# A minibinder against pseudoazurin

The target is pseudoazurin from Campylobacterales, and the starting design is a 94-residue minibinder. All structures and changes in binding described here come from prediction, and none from measurement.

Target sequence: MTTKNLLALAFLAACSLAFAKDYEIKMLNKGAEGPMVFEPAFVHIQPGDTITFVATDPTHNARSVVIPAGAEKFQTPQTMMRNKGEKFTIKPNKEGVYVYECIPHTPMGMVGIFQVGKATNAAAINDGIFKQPKAKERLNKYIQQIKK

Starting design: DPNEVLYEIIEDEGITYAAIGFRKNLEKVEEILREKVGISDKAAKAIMKFVSENTKSDAEEDIEDDDYRYSVRVVKGGNELVLNVSPKPKSLKD

Co-folded model of the target and the binder:
């Protein structure tokens, strides 16, 4: 790789960072909504933005359950992140609605939604995604925040 | 330690929530079910049978005994057992 190629890569990265925004989602044992929550549980971002899951409390994770067509699935490296403050960053570039869960705590309602750009797959998003009553209840609240 | 088993047990509103992360030590998983979660031997054996039968993909099953309902979930990618133990409502009055 030539010196010009390295400078071009550095420049492109800097330009991307200047326009990209990172959205933190805290994984909490207790939040404003009750026990075992993602905060915020709904966020609307644009293509090119990133989401960072933060293990503010340990023993949580984030795994995609429903994603738009052509999107990549995601999961934190472990189903119980052990280190307080540990972070996991994703860059969900495909437009649409992403539904995700905390695997150990889905039964307690620990689920979330983020939307990238337009809600291209809104018709696929309903409480049937989860069988657990608390997860259904919370998901239904977050579905109301999807932007058309 | 690949033989160590990690677990979390929470009780809330009469429901016991357990998450057990493991790699290959299924004997320890069963021990945790009986000794830490405190379920019956019959329920523990049924859950461990379900775990052993579902090593290739995520799976869920509802199991019952006389007193409790067990919502059981196995997660392949993390080798995790997620369990809810709920008391059953008492039967009808006569």
């Amino acid at each position: 790789m030539t010196t010009k190629n390295l400078l071009a890569l550095a420049f492109l990265a800097a330009c991307s960072l200047a326009f990209a925004k990172d959205y933190e989602i805290k994984m909490l044992n207790k939040g404003a909504e009750g026990p075992m929550v993602f905060e915020p549980a709904f966020v609307h971002i644009q293509p090119g933005d990133t989401i960072t899951f933060v293990a503010t409390d340990p023993t949580h994770n984030a795994r995609s359950v429903v994603i738009p067509a052509g999107a990549e699935k995601f999961q934190t490296p472990q189903t119980m992140m052990r280190n307080k403050g540990e972070k996991f960053t994703i860059k969900p570039n495909k437009e649409g609605v992403y539904v995700y869960e905390c695997i150990p705590h889905t039964p307690m309602g620990m689920v979330g939604i983020f939307q990238v750009g337009k809600a291209t797959n809104a018709a696929a998003i309903n409480d049937g995604i989860f069988k657990q009553p608390k997860a259904k209840e919370r998901l239904n609240k977050y579905i109301q925040q999807i932007k058309k | 330690d690949p033989n160590e088993v990690l677990y979390e047990i929470i009780e809330d509103e009469g429901i016991t929530y357990a998450a057990i992360g493991f790699r290959k030590n299924l004997e320890k998983v069963e021990e945790i079910l009986r000794e830490k979660v405190g379920i019956s031997d019959k329920a523990a054996k049924a859950i461990m049978k379900f775990v052993s039968e579902n090593t290739k993909s995520d799976a869920e099953e509802d199991i019952e005994d006389d007193d409790y309902r067990y919502s059981v979930r196995v997660v392949k990618g993390g080798n995790e057992l997620v369990l809810n133990v709920s008391p059953k409502p008492k039967s009808l009055k006569d």

The binder lays a five-stranded sheet against a site made mostly of loops. Its Ile10, Tyr17, Ala19, Val75, Val82 and Asn84 cover a largely nonpolar patch formed by the target's Ile103, Pro104, Pro107 and Met108. Around this patch, binder Glu8 and Glu80 form hydrogen bonds to target His105 and Thr79, respectively. Salt bridges join binder Asp58 to target Arg63, binder Asp62 to target Lys131, and binder Arg73 to target Glu101.

Every substitution is in the binder. Each design is made from the running best and compared with it.

## 1. Arg73Trp and Glu80Arg

With Arg73Trp in strand 4 and Glu80Arg in strand 5, the design is a poorer predicted binder. Tryptophan cannot keep the salt bridge to target Glu101, and arginine reverses the charge of the group that bonded to target Thr79. No reliable pose emerges, so the new contacts are unknown.

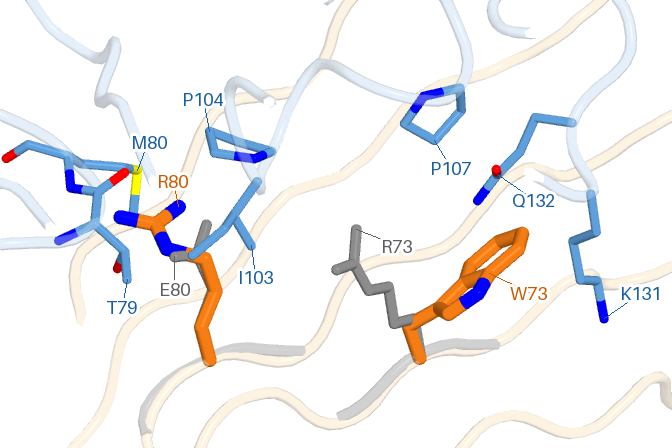
Arg73Trp and Glu80Arg laid onto the earlier pose near target Thr79, Ile103 and Pro107, with old side chains gray, new ones orange and target residues blue. Throughout, dashed lines are the polar contacts of just the one model drawn; some don't hold up in repeat predictions, and the text doesn't count them.

## 2. Asp58His

The modelled interface deteriorates with the loop substitution Asp58His. Aspartate paired with target Arg63, whereas a mostly neutral histidine offers no countercharge. That loss may contribute, but the pose is too uncertain to confirm it.

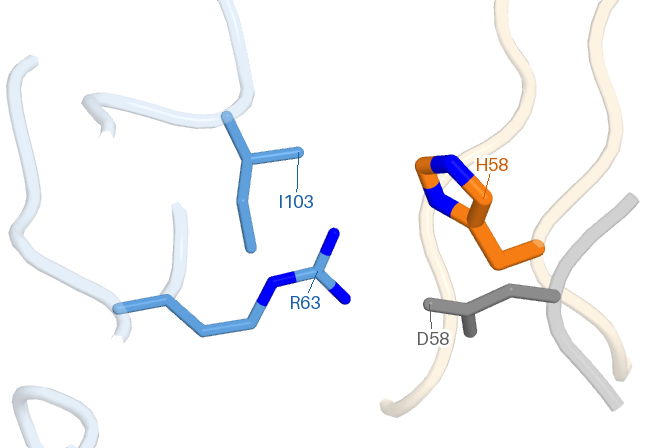
Asp58His with target Arg63 and Ile103.

## 3. Gly77Ala

Gly77Ala, in strand 4, gives a far better predicted binder and becomes the running best. Glycine made no steady contact, and alanine only grazes target Gln75, Thr79 and Ile103. The binder shifts, however, and its Arg73 now rests against target Thr106. Such light contacts hardly explain the gain; the added methyl may stiffen the strand or encourage a better seating.

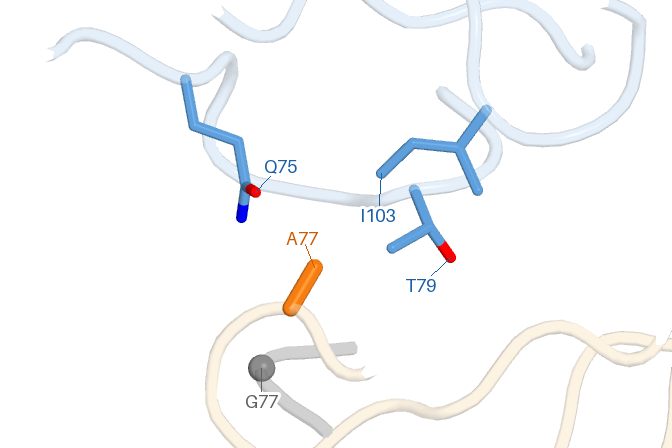
Gly77Ala with target Gln75, Thr79 and Ile103.

## 4. Val82Ser

Val82Ser, in strand 5, makes the modelled interface deteriorate. Valine lay against target Thr79 and Ile103, while serine reaches only Thr79. Binder Arg73 also leaves target Thr106. Although binder Glu80 gains contact with target Gln78 and a salt bridge to target Arg82, these apparently cannot replace nonpolar cover for the isoleucine.

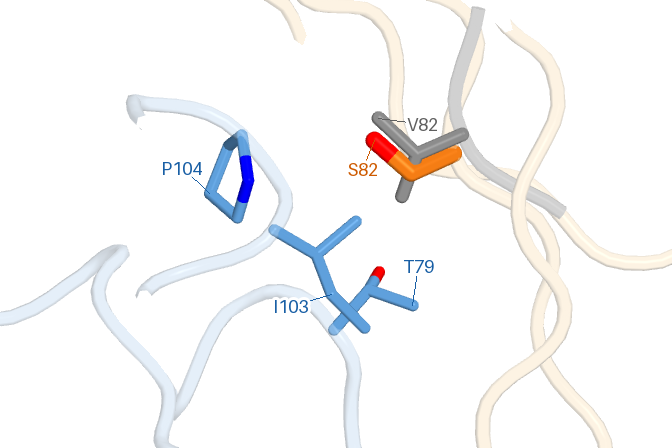
Val82Ser with target Thr79, Ile103 and Pro104.

## 5. Tyr17Phe, Ala77Ser and Val82Met

Together, Tyr17Phe, Ala77Ser and Val82Met leave predicted binding essentially unchanged, and the running best stands. In strand 2, Phe17 covers target Pro107 and Met108 as tyrosine did, suggesting that the ring matters more than the hydroxyl. Ser77 forms a hydrogen bond to target Gln75. Met82 gives up target Thr79 but keeps Ile103 and adds Met80 and Pro104. All three seem tolerated, though gains and losses could be cancelling.

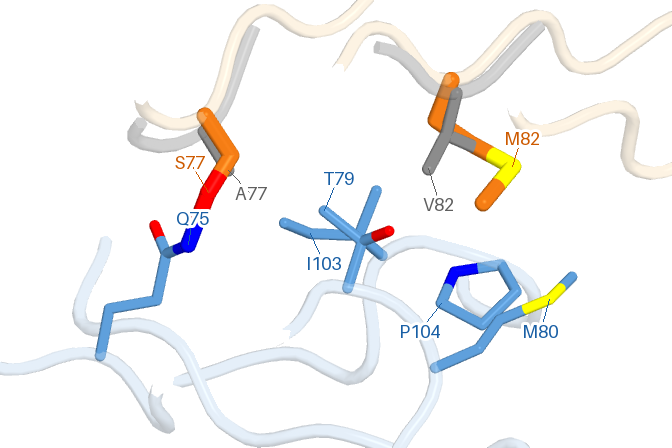
Val82Met and Ala77Ser with target Gln75, Thr79, Met80, Ile103 and Pro104.

## 6. Glu8His, Ile10Val and Arg73Ile

Glu8His and Ile10Val in strand 1, combined with Arg73Ile, leave the modelled interface about as good as before and are not kept. His8 preserves glutamate's hydrogen bonds to target Thr59 and His105, and both it and Val10 reach target Met36.

Ile73 only skims target Pro107 and Gln132. It gives up arginine's links to target Glu101, Ile103 and Thr106, but also removes a positive charge from beside target Arg63. Binder Asp58 loses its salt bridge as binder Glu60 gains one to target Lys131. Individual charge pairs thus appear replaceable when other contacts form.

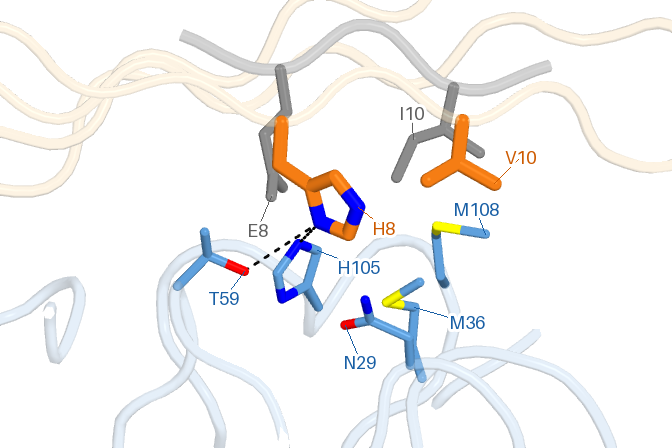
Glu8His and Ile10Val with target Met36, Thr59, His105 and Met108.

## 7. Asp12Glu, Tyr17Glu and Ala19Gly

A far poorer predicted binder results from Asp12Glu, Tyr17Glu and Ala19Gly, with no dependable pose. Asp12 had scarcely reached target Pro35 and Met108, but Tyr17 covered target Pro107 and Met108, and Ala19 sat on target Pro104. Replacing a ring with a charge and removing a methyl plausibly undermines the nonpolar contact, although the effects cannot be separated.

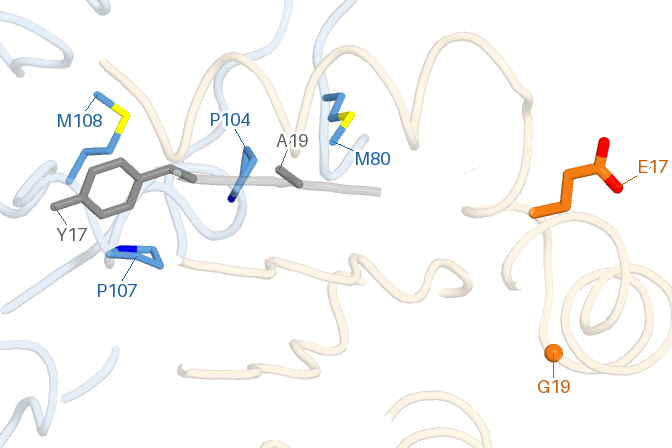
Tyr17Glu and Ala19Gly laid onto the earlier pose beside target Pro104, Pro107 and Met108.

## 8. Glu8Thr, Ala19Trp and Glu80Gln

Under Glu8Thr, Ala19Trp and Glu80Gln, the modelled interface deteriorates sharply. Thr8 loses the hydrogen bonds to target Thr59 and His105, and Gln80 loses those to the side chain and backbone of target Thr79. Trp19, for all its bulk, contacts only target Pro104, as alanine did. The lost bonds, crowding by the large ring, or both may be responsible.

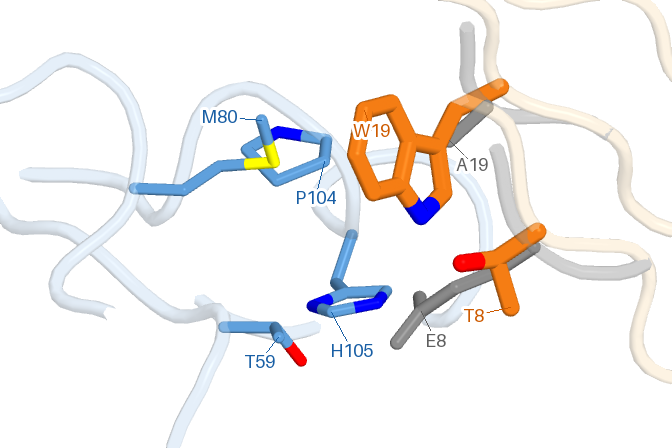
Ala19Trp and Glu8Thr with target Thr59, Met80, Pro104 and His105.

## 9. Glu80Arg

On its own, Glu80Arg yields a poorer predicted binder. Glutamate accepted hydrogen bonds from target Thr79, while arginine, a donor, merely brushes target Gln78. Binder Val82 also loses target Thr79, and binder Glu8 loses target Thr59. This loop seems to suit a carboxylate, and the nearby target Arg82 may further discourage a positive charge.

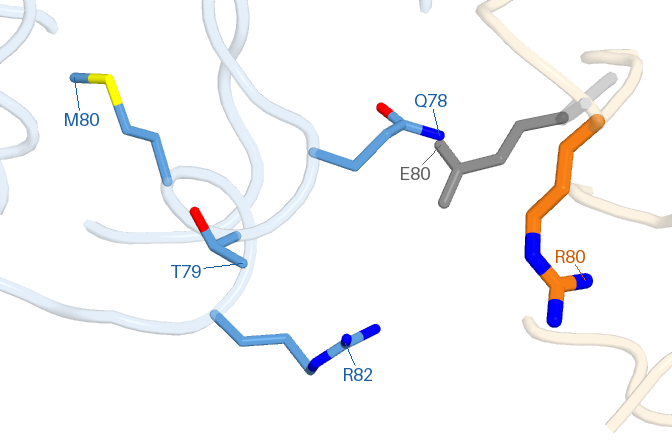
Glu80Arg with target Gln78, Thr79, Met80 and Arg82.

## 10. Glu8Pro and Arg73Thr

The pair Glu8Pro and Arg73Thr is a much poorer predicted binder, and its placement is uncertain. Proline cannot reproduce the bonds to target Thr59 and His105 and tends to disrupt strands. Threonine lacks the charge to pair with target Glu101. Since design 6 tolerated losing Arg73, proline is the likelier cause, but it is not tested alone.

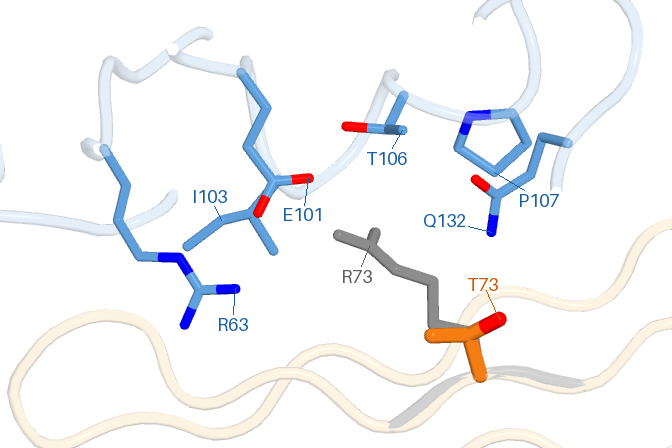
Arg73Thr laid onto the earlier pose near target Arg63, Glu101, Ile103 and Thr106.

## 11. Asp12Phe, Ala43Val and Glu60Asp

The modelled interface improves with Asp12Phe, Ala43Val and Glu60Asp, and all three pass into the running best. In strand 1, Phe12 settles against target Pro35 and Met108, which aspartate hardly reached. Position 43, in helix 2, has no steady target contact before or after. In strand 3, Asp60 retains the contact with target Lys131 and the hydrogen bond to target Gln132. Binder Arg73 loses its bond to the backbone of target Ile103. A ring replacing a charge beside nonpolar residues is the most visible explanation, though an unproven one.

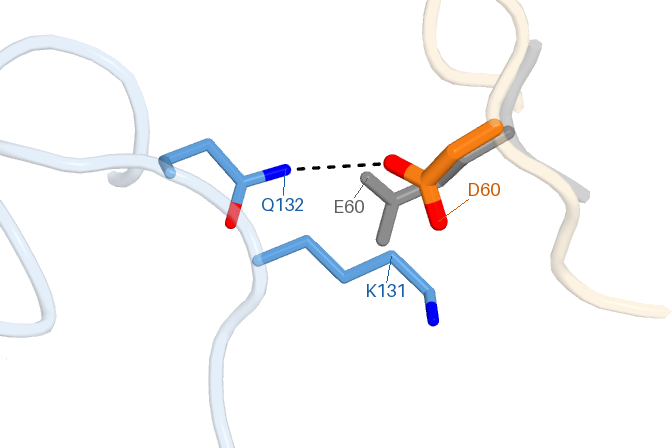
Glu60Asp with target Lys131 and Gln132.

## 12. Glu8Asn, Ile10Leu and Asp60Tyr

Glu8Asn, Ile10Leu and Asp60Tyr produce a poorer predicted binder. The shorter Asn8 bonds to target His105 but no longer to Thr59. Tyr60 stays against target Lys131 but loses the bond to Gln132. Leu10 adds target Met36, and other contacts form elsewhere, yet these gains seem insufficient to offset the polar losses.

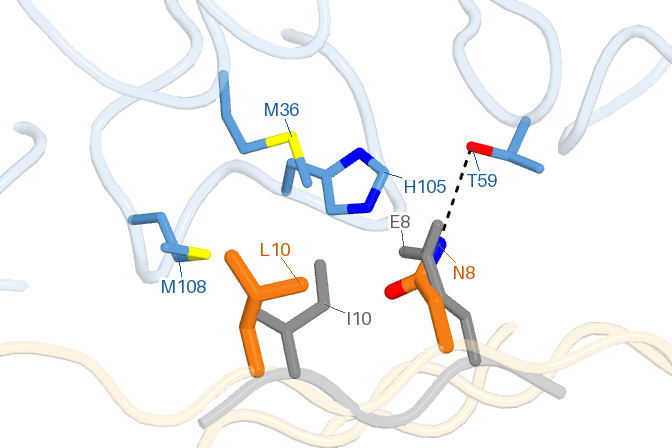
Glu8Asn and Ile10Leu with target Met36, Thr59, His105 and Met108.

## 13. Glu8Ala, Tyr17Ser and Asp58Asn

The design carrying Glu8Ala, Tyr17Ser and Asp58Asn is a far poorer predicted binder. Ala8 touches target Thr59 without hydrogen bonding, Ser17 falls short of target Pro107 and Met108, and Asn58 loses the salt bridge to target Arg63. Binder Phe12 also comes away from target Met108. With several contacts removed at once, no single substitution can be blamed.

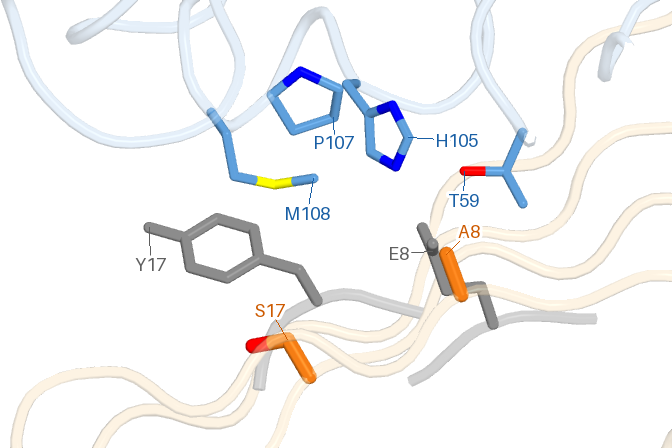
Glu8Ala and Tyr17Ser with target Thr59, His105, Pro107 and Met108.

## 14. Glu4His

Glu4His, in a loop near the binder's N-terminus, makes no appreciable difference to predicted binding and is not kept. Glutamate formed a salt bridge with target Arg82, and histidine makes no steady contact. The pair probably contributes little, as is common where water competes for both charges.

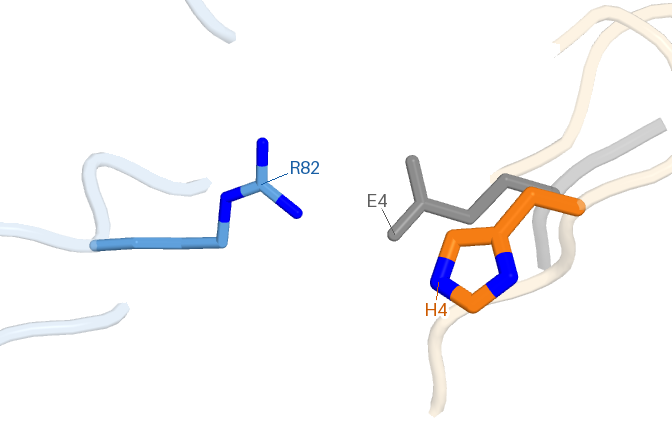
Glu4His with target Arg82.

## 15. Gly21His and Lys56Glu

Gly21His and Lys56Glu give a better predicted binder, which becomes the running best. In strand 2, glycine only approached target Met80. Histidine fills the space against target Thr79, Met80 and Pro104 and forms a hydrogen bond to Thr79. Binder Leu6 moves from target Arg82 to Met80, while binder Glu8 loses its bond to target Thr59. A polar ring suits this mixed surface and may account for the gain. Loop position 56 makes no steady contact, but its charge reversal could act at a distance.

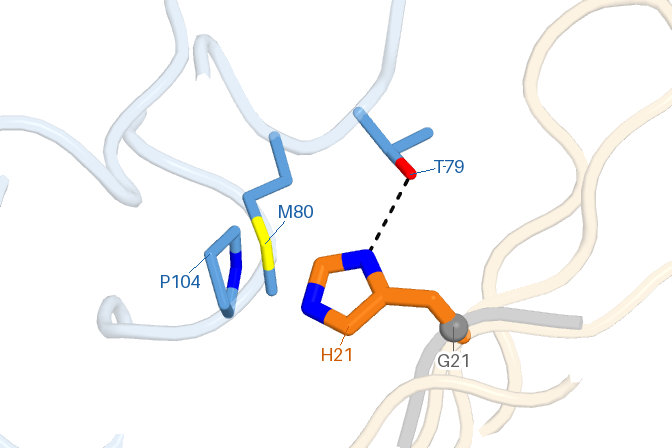
Gly21His with target Thr79, Met80 and Pro104.

## 16. Tyr17Met and Glu80Leu

With Tyr17Met and Glu80Leu, the modelled interface deteriorates greatly. Met17 only grazes target Pro107 and misses Met108. Leu80 cannot form hydrogen bonds to target Thr79 and makes slight contact with target Gln78 instead. Binder Glu4, Leu6 and Glu8 lose contacts too. Nonpolar character alone appears to replace neither a flat ring nor a carboxylate.

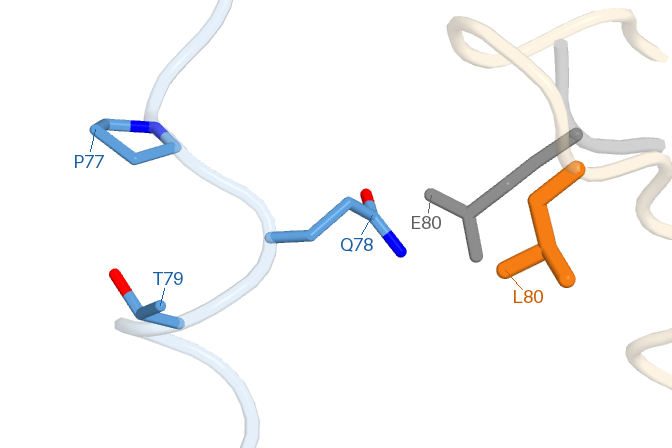
Glu80Leu with target Pro77, Gln78 and Thr79.

## 17. Ser86Phe

Ser86Phe, in strand 5, makes a much poorer predicted binder. Serine lay at the fringe of target Pro107, and phenylalanine presses onto both Pro107 and Met108. The pose shifts: binder Tyr17 loses target Pro107, and binder Phe12 loses target Met108. Despite new contacts along strand 1, the added ring seems to displace the rings already serving this patch.

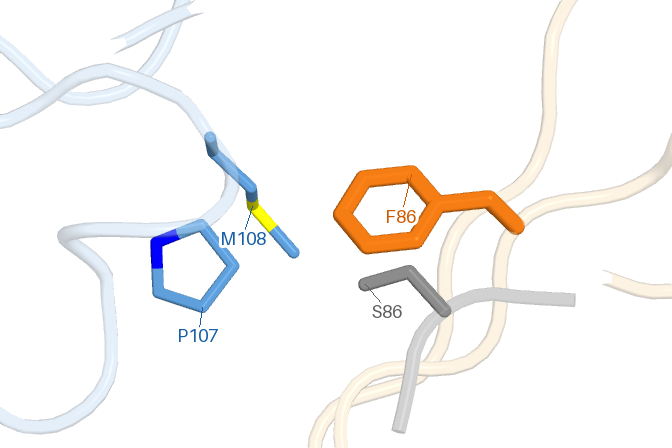
Ser86Phe with target Pro107 and Met108, the old binder laid onto the new pose.

## The final design

Design 15 is the best overall, carrying Asp12Phe, Gly21His, Ala43Val, Lys56Glu, Glu60Asp and Gly77Ala. It is a far better predicted binder than the starting design, and its interface is modelled with confidence.

Final sequence: DPNEVLYEIIEFEGITYAAIHFRKNLEKVEEILREKVGISDKVAKAIMKFVSENTESDADEDIEDDDYRYSVRVVKAGNELVLNVSPKPKSLKD

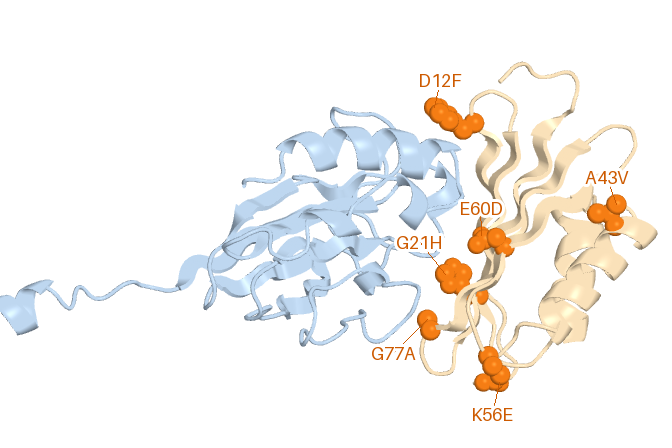
The final complex, with the target pale blue, the binder pale orange and the side chains that differ from the start as orange spheres.

## What this target wants from a binder

The predictions favor close nonpolar cover of the target's Pro35, Ile103, Pro104, Pro107 and Met108. On the binder, that means aromatic rings at 12 and 17, aliphatic side chains at 10 and 75, and valine or possibly methionine at 82. Small residues suit the spaces between: alanine at 19, alanine rather than glycine at 77, and serine at 86.

Around this patch, the favored designs meet target Thr79 with Glu80 and His21, target His105 with glutamate or histidine at 8, and target Arg63 and Gln132 with acidic residues at 58 and 60. The salt bridge from Glu4 appears dispensable, and Arg73 can be replaced in at least one combination. Many of these preferences rest on grouped substitutions and remain inferences.

The predictions argue against losing the ring at 17, replacing the carboxylate at 80, putting serine at 82 or histidine at 58, and probably against proline in strand 1. Added bulk is favored where it fills a vacancy, and is best avoided where it crowds side chains that already fit.